# Mutating a minibinder against an HTH hxlR-type domain-containing protein

The target was an HTH hxlR-type domain-containing protein from the Bacteroidota/Chlorobiota group.

Target sequence, possibly a single domain of the protein: MNKNIKKDICVLDFAFQRIGGKYKGRILWALSKHTVMRYGELSREISDISTKMLTQTLRELEMDNLIHREMYPQVPPKVEYSLTKTGKELIPFIKYLVDWGYKKMAEENEN

Starting minibinder: SIERLAEELEGSEEARDAFQYIVDLAAHGDEEQRREAREFYEMVRRAYGERAAEYYRLVERLLRR

The predicted pose of the binder on its target:
């Protein structure tokens, strides 16, 4: 089978379609640190995100089954976000990127 | 404003966030999220009645888009 897939490119593209972009990694990282966060708490944690981008980004992460949204039917309604099992599987990768970033920044300051 | 309404009805940051979330879904959400916004909006309307009239008008305006 050789007509459709450059295996490495397709696999990596698949992954970045789910975790790429300006805010997805930051949201996943925040949820790894705080376990459960409400919508407003996420908005304040990622202070440069617009409400439009936050709404859309959270929806994408939910549709890709990386975060779970729990709606509590109370007055007023409460909405909480947490990592799914699949989302938790990505945290070691995100942590690696964080560690790599610190290492790279340190190396640039030495030169 | 949503800040004033939240203080009149509940007075908590959590309430303000919840009301803002519904507005954000109505303004920026896809069709499924906008349907959810309507369901949440109706729950608020049932609970608060006339006290939330300004909020209802805002959400309805956003959902018509």
């Amino acid at each position: 089978m050789n007509k459709n897939i450059k295996k490495d490119i397709c696999v990596l593209d698949f992954a970045f379609q789910r975790i790429g972009g300006k805010y997805k990694g930051r949201i996943l990282w925040a949820l790894s640190k705080h376990t459960v966060m409400r919508y407003g708490e996420l908005s304040r944690e990622i202070s440069d995100i617009s409400t439009k981008m936050l709404t859309q980004t959270l929806r994408e992460l939910e549709m890709d089954n990386l975060i779970h949204r729990e709606m509590y039917p109370q007055v007023p309604p409460k909405v909480e976000y947490s990592l799914t099992k699949t989302g938790k599987e990505l945290i070691p990768f995100i942590k690696y990127l964080v560690d790599w970033g610190y290492k790279k920044m340190a190396e640039e300051n030495e030169n | 404003s949503i800040e004033r309404l939240a203080e009149e009805l509940e007075g908590s940051e959590e309430a303000r966030d919840a009301f803002q979330y519904i507005v954000d879904l109505a303004a920026h959400g896809d069709e499924e999220q906008r349907r959810e916004a309507r369901e949440f909006y109706e729950m608020v309307r049932r609970a608060y009645g006339e006290r939330a009239a300004e909020y209802y008008r805002l959400v309805e305006r956003l959902l018509r888009r």

All structures were computed rather than measured, as was each verdict on whether a mutation strengthened, weakened or maintained binding.

## Round 1: Y21S

Y21S scored below the starting design. On the binder's second helix, Y21 had rested against target Y39 and V79 and hydrogen-bonded to target R69. With serine there, the binder could not be placed reliably, probably because so short a side chain could not reach this partly hydrophobic patch.

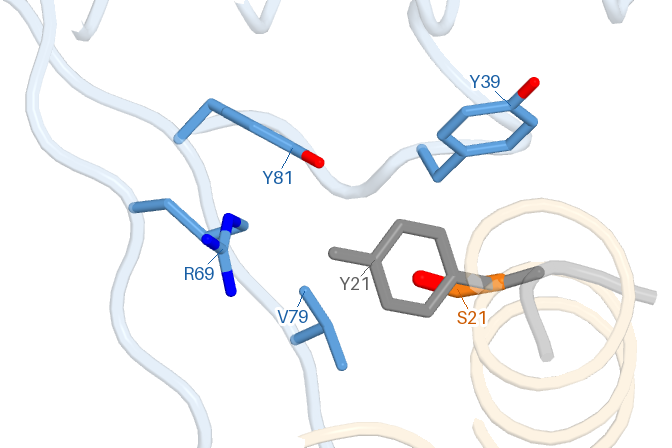
Y21S is shown with target Y39, R69, V79 and Y81, with the old side chain in gray, the new one in orange and target residues in blue. Here and below, any dashes link polar atoms that lie close in one sampled model; only those that persist from model to model count as bonds in the text.

## Round 2: D24K and H28Y

The predicted effect of D24K with H28Y, both on the second helix, was negative. Lysine stayed against target Y39 and T51 but lacked the aspartate's hydrogen bond to Y39. Tyrosine kept the histidine's contacts with target K52 and T55 while losing T51. Either loss could have mattered, and this round alone could not separate them.

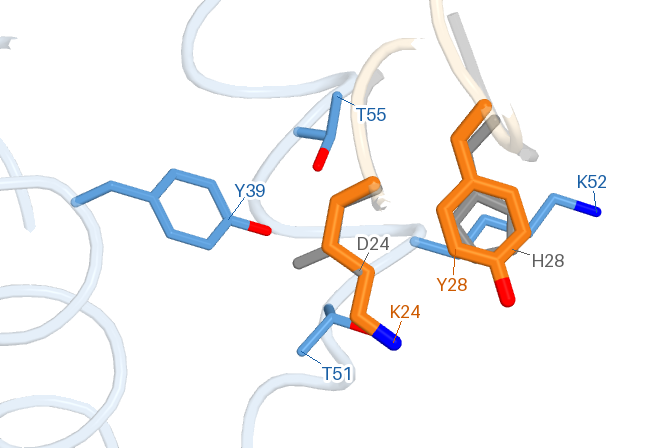
D24K and H28Y appear beside target Y39, T51, K52 and T55.

## Round 3: Y21L and E36L

Y21L with E36L scored about level with the starting design and was not adopted. Binder L21 still lay against target Y39 and V79, though without a hydrogen bond to R69. On the third helix, L36 replaced a salt bridge to target R69 with simple packing. Elsewhere, the salt bridge to target R38 passed from binder E14 to E13, and hydrogen bonds formed to target Q74 and the backbone of T55. Preserved hydrophobic packing and these new bonds may have offset the losses.

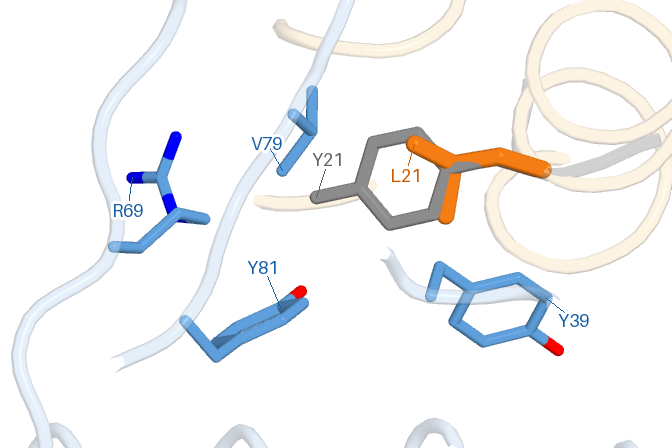
Y21L is drawn with target Y39, R69, V79 and Y81.

## Round 4: A18V and E36W

A18V combined with E36W was inferior to the starting design by the score. On the second helix, A18 had touched target P76 and P77, whereas valine met P77, K78 and V79. Tryptophan lay against target R69 and M71 but could form no salt bridge. Binder D24 also moved its hydrogen bond from target Y39 to T51, suggesting that the added bulk disturbed other parts of the interface.

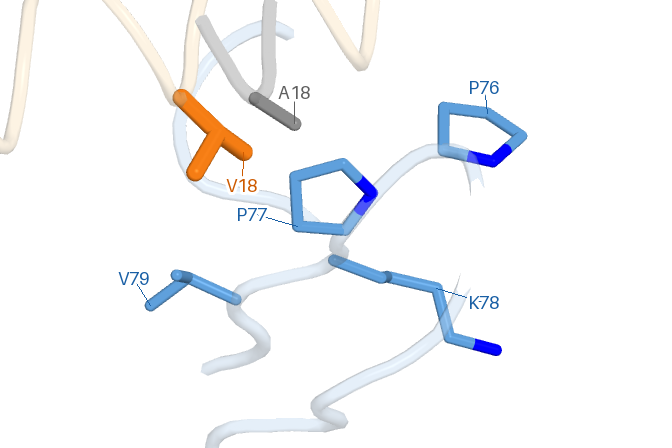
A18V is shown beside target P76, P77, K78 and V79.

## Round 5: E36K

On its own, E36K had a negative predicted effect. The salt bridge to target R69 disappeared, and lysine found no lasting partner. The binder shifted, bringing its E13 and D17 against target Y39 and separating E13 from target R44. A positive charge facing an arginine plausibly made the original arrangement less favorable.

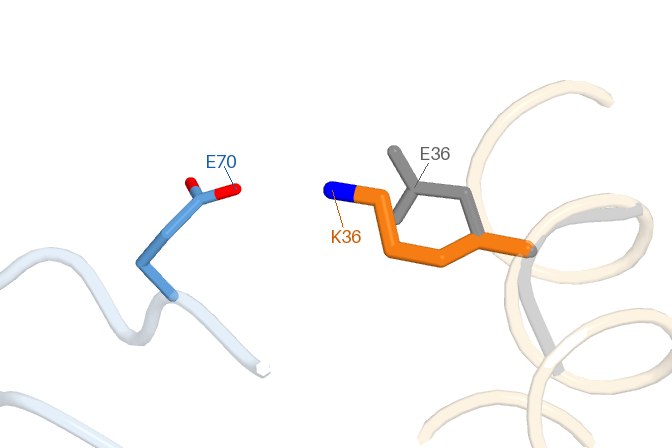
E36K is shown near target E70, with the old binder overlaid on the new pose.

## Round 6: D17Y and Y21F

D17Y with Y21F scored far below the starting design. D17, on the second helix, had sat against target G40 and formed a salt bridge with R44. The mutations removed both that charge and the hydroxyl with which binder Y21 could bond to target R69. No dependable binding arrangement emerged, so the share of each loss remained unknown.

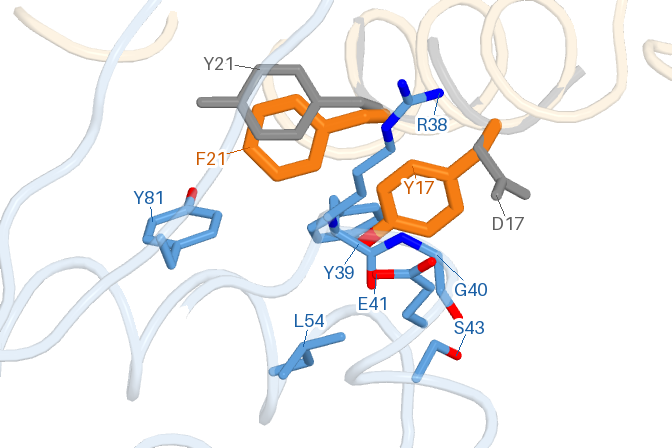
The D17Y and Y21F variant is overlaid on the earlier pose, among target R38, Y39, G40, E41, S43, L54 and Y81.

## Round 7: Y21R and D24H

For Y21R with D24H, the predicted effect was strongly negative. Both original residues had contacted target Y39, and without them the binder's position was uncertain. Arginine may have been poorly suited to a partly hydrophobic site beside target R69, although the histidine could also have contributed.

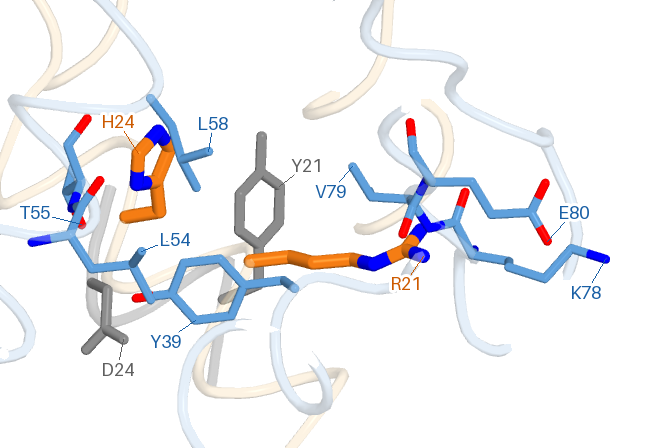
Y21R and D24H are superimposed on the earlier pose, with target Y39, L54, T55, L58, K78, V79 and E80.

## Round 8: D17V

By the score, D17V was inferior to the starting design. Valine preserved the contact with target G40 but gave up the salt bridge to R44. Packing also lapsed between binder E13 and target R44, and between binder D24 and target Y39. Occupying the space beside G40 was apparently not enough on this arginine-rich surface.

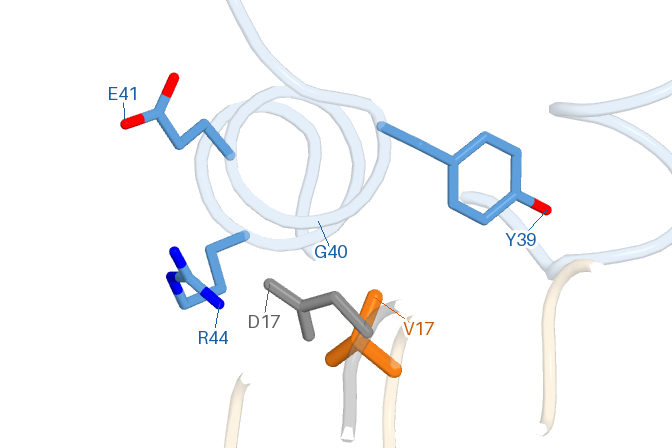
D17V appears with target Y39, G40, E41 and R44.

## Round 9: H28Y

H28Y alone scored above the starting design and became the best design so far. Tyrosine touched the same target residues as histidine, namely T51, K52 and T55, so new partners did not explain the gain. Its larger ring may have covered their nonpolar portions better. The result also pointed to D24K as the liability in round 2.

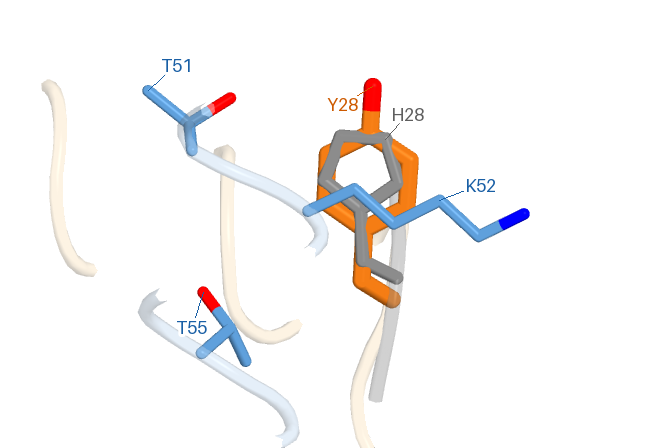
H28Y is drawn against target T51, K52 and T55.

## Round 10: E10D and E36S

Adding E10D and E36S gave a variant that scored far below the H28Y design. In that design, E10 on the first helix had touched target P76, while E36 paired with target R69. Shortening both side chains left no trustworthy pose. Serine probably offered R69 neither the charge of glutamate nor the packing of leucine, but its effect was not isolated.

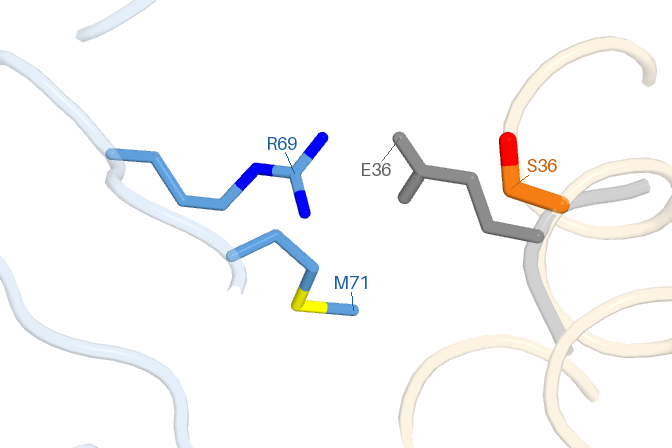
E36S is shown with target R69 and M71, the variant overlaid on the earlier pose.

## Round 11: A18Y

A18Y had a negative predicted effect relative to the best design so far. Tyrosine retained the alanine's contacts with target P76 and P77 and extended to R38, K78 and V79. This broader contact did not account for the decline; a rigid ring may have fitted awkwardly against the target's proline-rich loop.

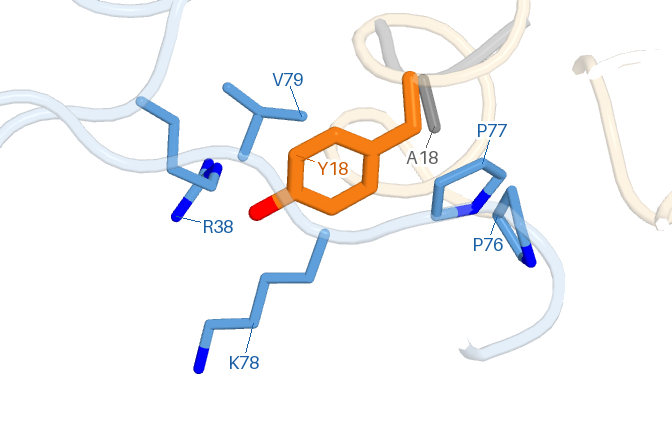
A18Y appears among target R38, P76, P77, K78 and V79.

## Round 12: Y21V and G29Y

Y21V with G29Y was far inferior by the score to the H28Y design. Binder Y21 had lain against target Y39, M71 and V79 and bonded to R69, while G29, in a binder loop, only grazed target T55. The variant had no well-defined placement. Valine may have lacked the reach of tyrosine or leucine, and replacing glycine may have strained the loop.

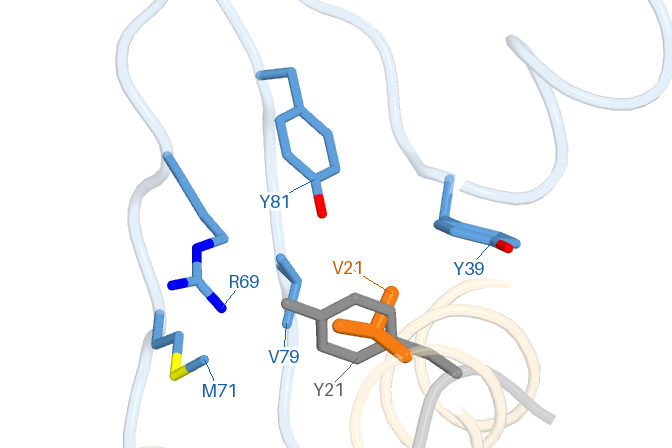
Y21V is shown with target Y39, R69, M71, V79 and Y81.

## Round 13: A18R and F40M

A18R with F40M was superior by the score, and both joined H28Y in the best design so far. Arginine kept the contacts with target P76 and P77, reached K78, and hydrogen-bonded to the backbone of V75 and P76. A flexible side chain tipped with hydrogen-bond donors plausibly suited the loop's carbonyls better than valine or tyrosine had.

On the third helix, methionine retained the phenylalanine's contacts with target M71 and P77 but released Y72 and P73. Nearby, binder M43 moved from target P73 to P77, and binder V44 met target P76. Neither mutation was tested alone, so the gain belonged to the pair.

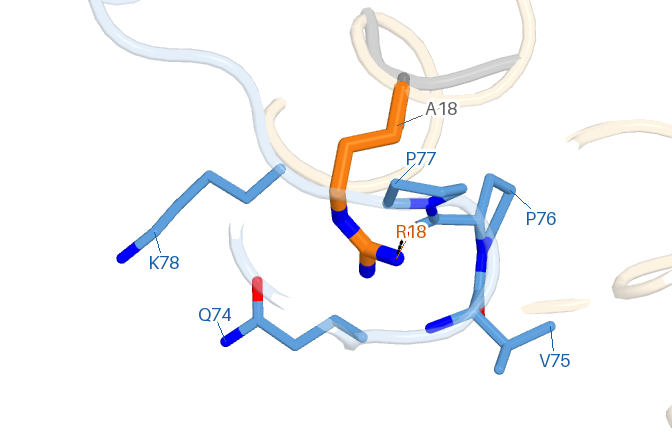
A18R is drawn beside target Q74, V75, P76, P77 and K78.

## Round 14: D24R and Y41L

The predicted effect of D24R with Y41L was positive, and both were carried into the best design so far. Arginine remained against target Y39 and T51 without the aspartate's hydrogen bond. Position 41, on the third helix, made no persistent target contact before or after. Elsewhere, binder D17 gained packing and a salt bridge with target R38, and binder E14 reached target K78.

These indirect changes may have supplied the benefit, but it could not be assigned to either mutation. Given the earlier result with lysine, positive charge alone at position 24 was an unlikely explanation.

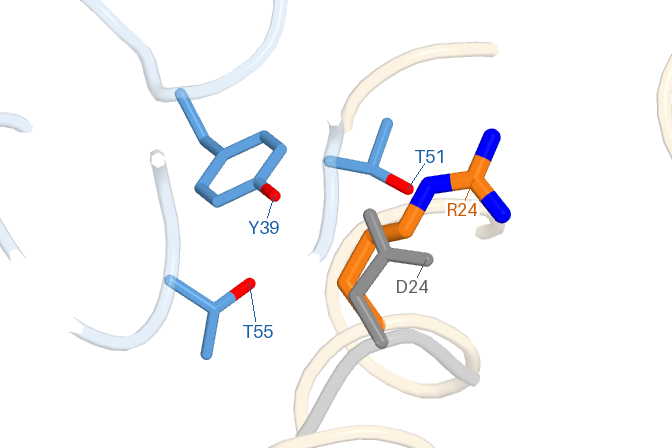
D24R is shown with target Y39, T51 and T55.

## Round 15: E10F and A47K

E10F with A47K had an essentially neutral predicted effect, and neither was kept. Binder E10 by now only brushed target V75, and phenylalanine made no consistent contact. On the third helix, lysine touched target V75 just as alanine had, so the interface appeared to gain or lose little.

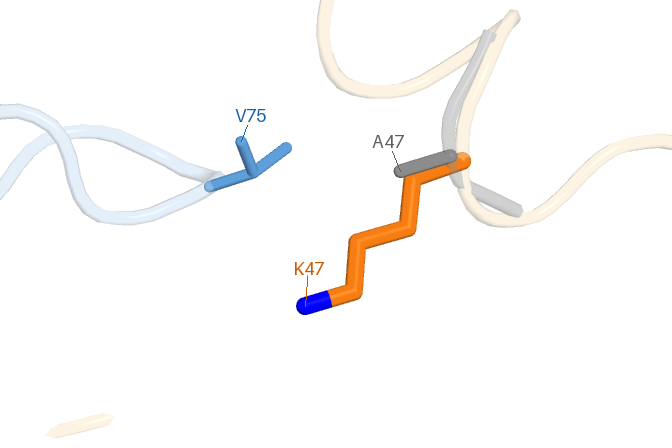
A47K appears next to target V75.

## Round 16: D17E and A47K

D17E paired with A47K scored below the best design so far. Glutamate maintained the salt bridges to target R38 and R44 but lost the aspartate's packing against R38 and G40. Binder K47 still met target V75, although binder Y48 no longer did, and packing on target R44 and K78 also diminished. Because A47K had been tolerated alongside E10F, the longer acid at position 17 was the likelier cause.

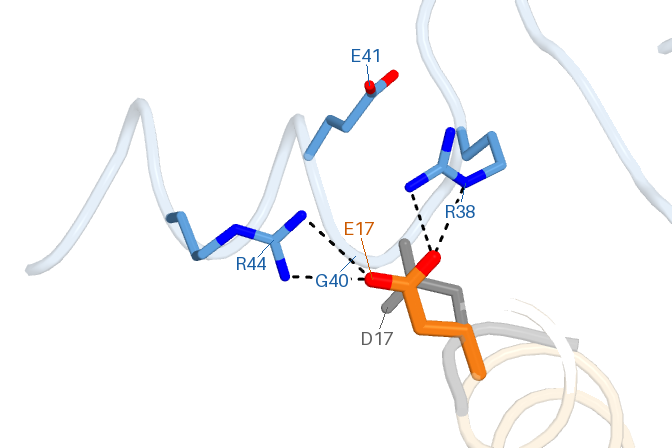
D17E is drawn with target R38, G40, E41 and R44.

## Round 17: R18W and D30W

Together, R18W and D30W were far inferior by the score to the best design so far. Binder R18 had bonded to the backbone of target V75 and P76, and D30, in the binder's loop, had formed a salt bridge with target R59. The variant could not be positioned with confidence. Bulky indole rings probably reproduced neither polar interaction, though either mutation might have dominated.

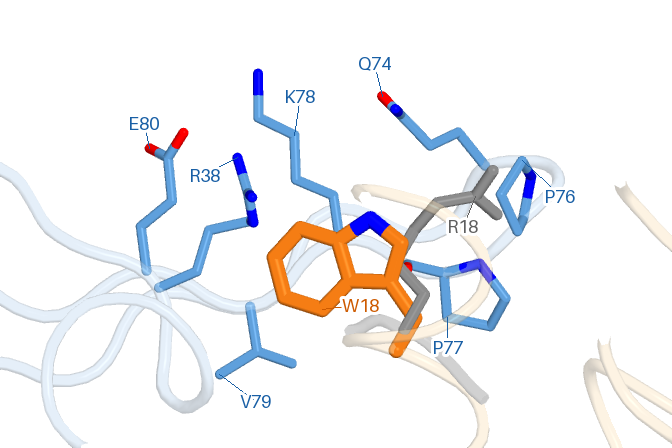
R18W is shown among target R38, Q74, P76, P77, K78, V79 and E80.

## Round 18: F19G and Q33Y

F19G with Q33Y had a strongly negative predicted effect. On the second helix, F19 had rested against target P76, which glycine scarcely reached. On the third, tyrosine kept the glutamine's contact with target R59, added E62 and R69, and hydrogen-bonded to E62. Packing was lost elsewhere at target R38, V75 and K78. Glycine may have weakened both the helix and its hold on the target loop, but harm from the tyrosine could not be excluded.

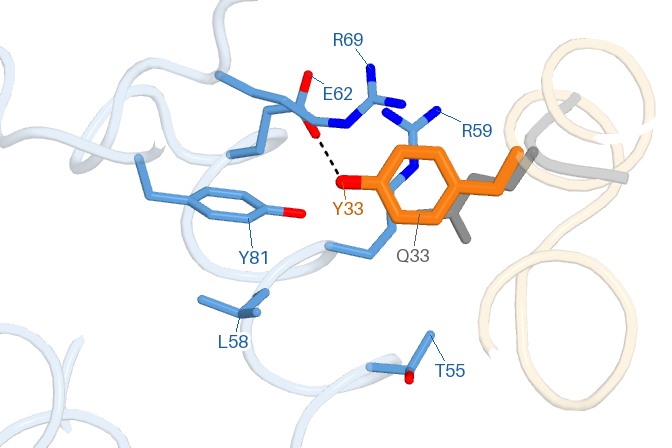
Q33Y appears with target T55, L58, R59, E62, R69 and Y81.

## The final design

The best design overall came from round 14 and carried A18R, D24R, H28Y, F40M and Y41L. It scored far above the starting design, and its interface was predicted with confidence.

Final sequence: SIERLAEELEGSEEARDRFQYIVRLAAYGDEEQRREAREMLEMVRRAYGERAAEYYRLVERLLRR

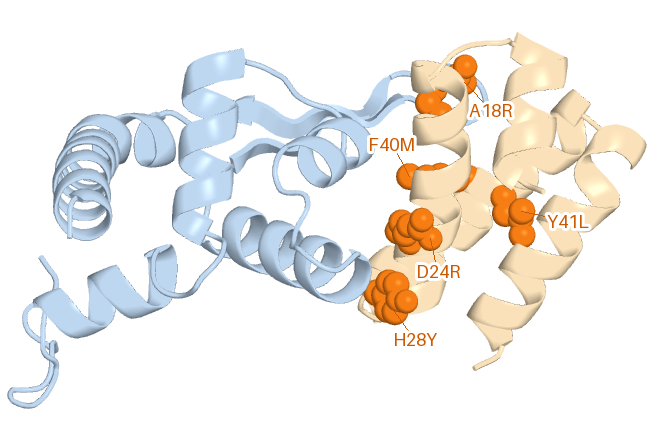
The whole final complex is shown with the target in pale blue, the binder in pale orange and side chains that differ from the start as orange spheres.

## What the target wanted from a binder

The predictions favored acidic residues facing the target's arginines: binder E13 and D17 at R44, D17 also at R38, D30 and E32 at R59, and E36 at R69. Aspartate appeared to suit position 17 because it combined charge with close packing.

They also favored substantial packing side chains on the second helix. Binder position 21, against target Y39 and V79, suited tyrosine and tolerated leucine alongside E36L. Tyrosine at position 28, over target T51, K52 and T55, was the only gain traced to a single mutation. The target's V75–P77 loop was enclosed by binder F19, M40, M43, V44, A47 and Y48, with R18 bonding to its backbone. Arginines at binder positions 18 and 24 were favored in the company of F40M and Y41L, respectively.

The clearest choices to avoid in the binder were serine at 21, valine at 17, tyrosine at 18 and lysine at 24 or 36. Paired mutations also cast doubt on glutamate at 17, tryptophan at 18 and glycine at 19. Predicted binding seemed to depend more on matching length, flexibility and charge to each site than on touching more of the target.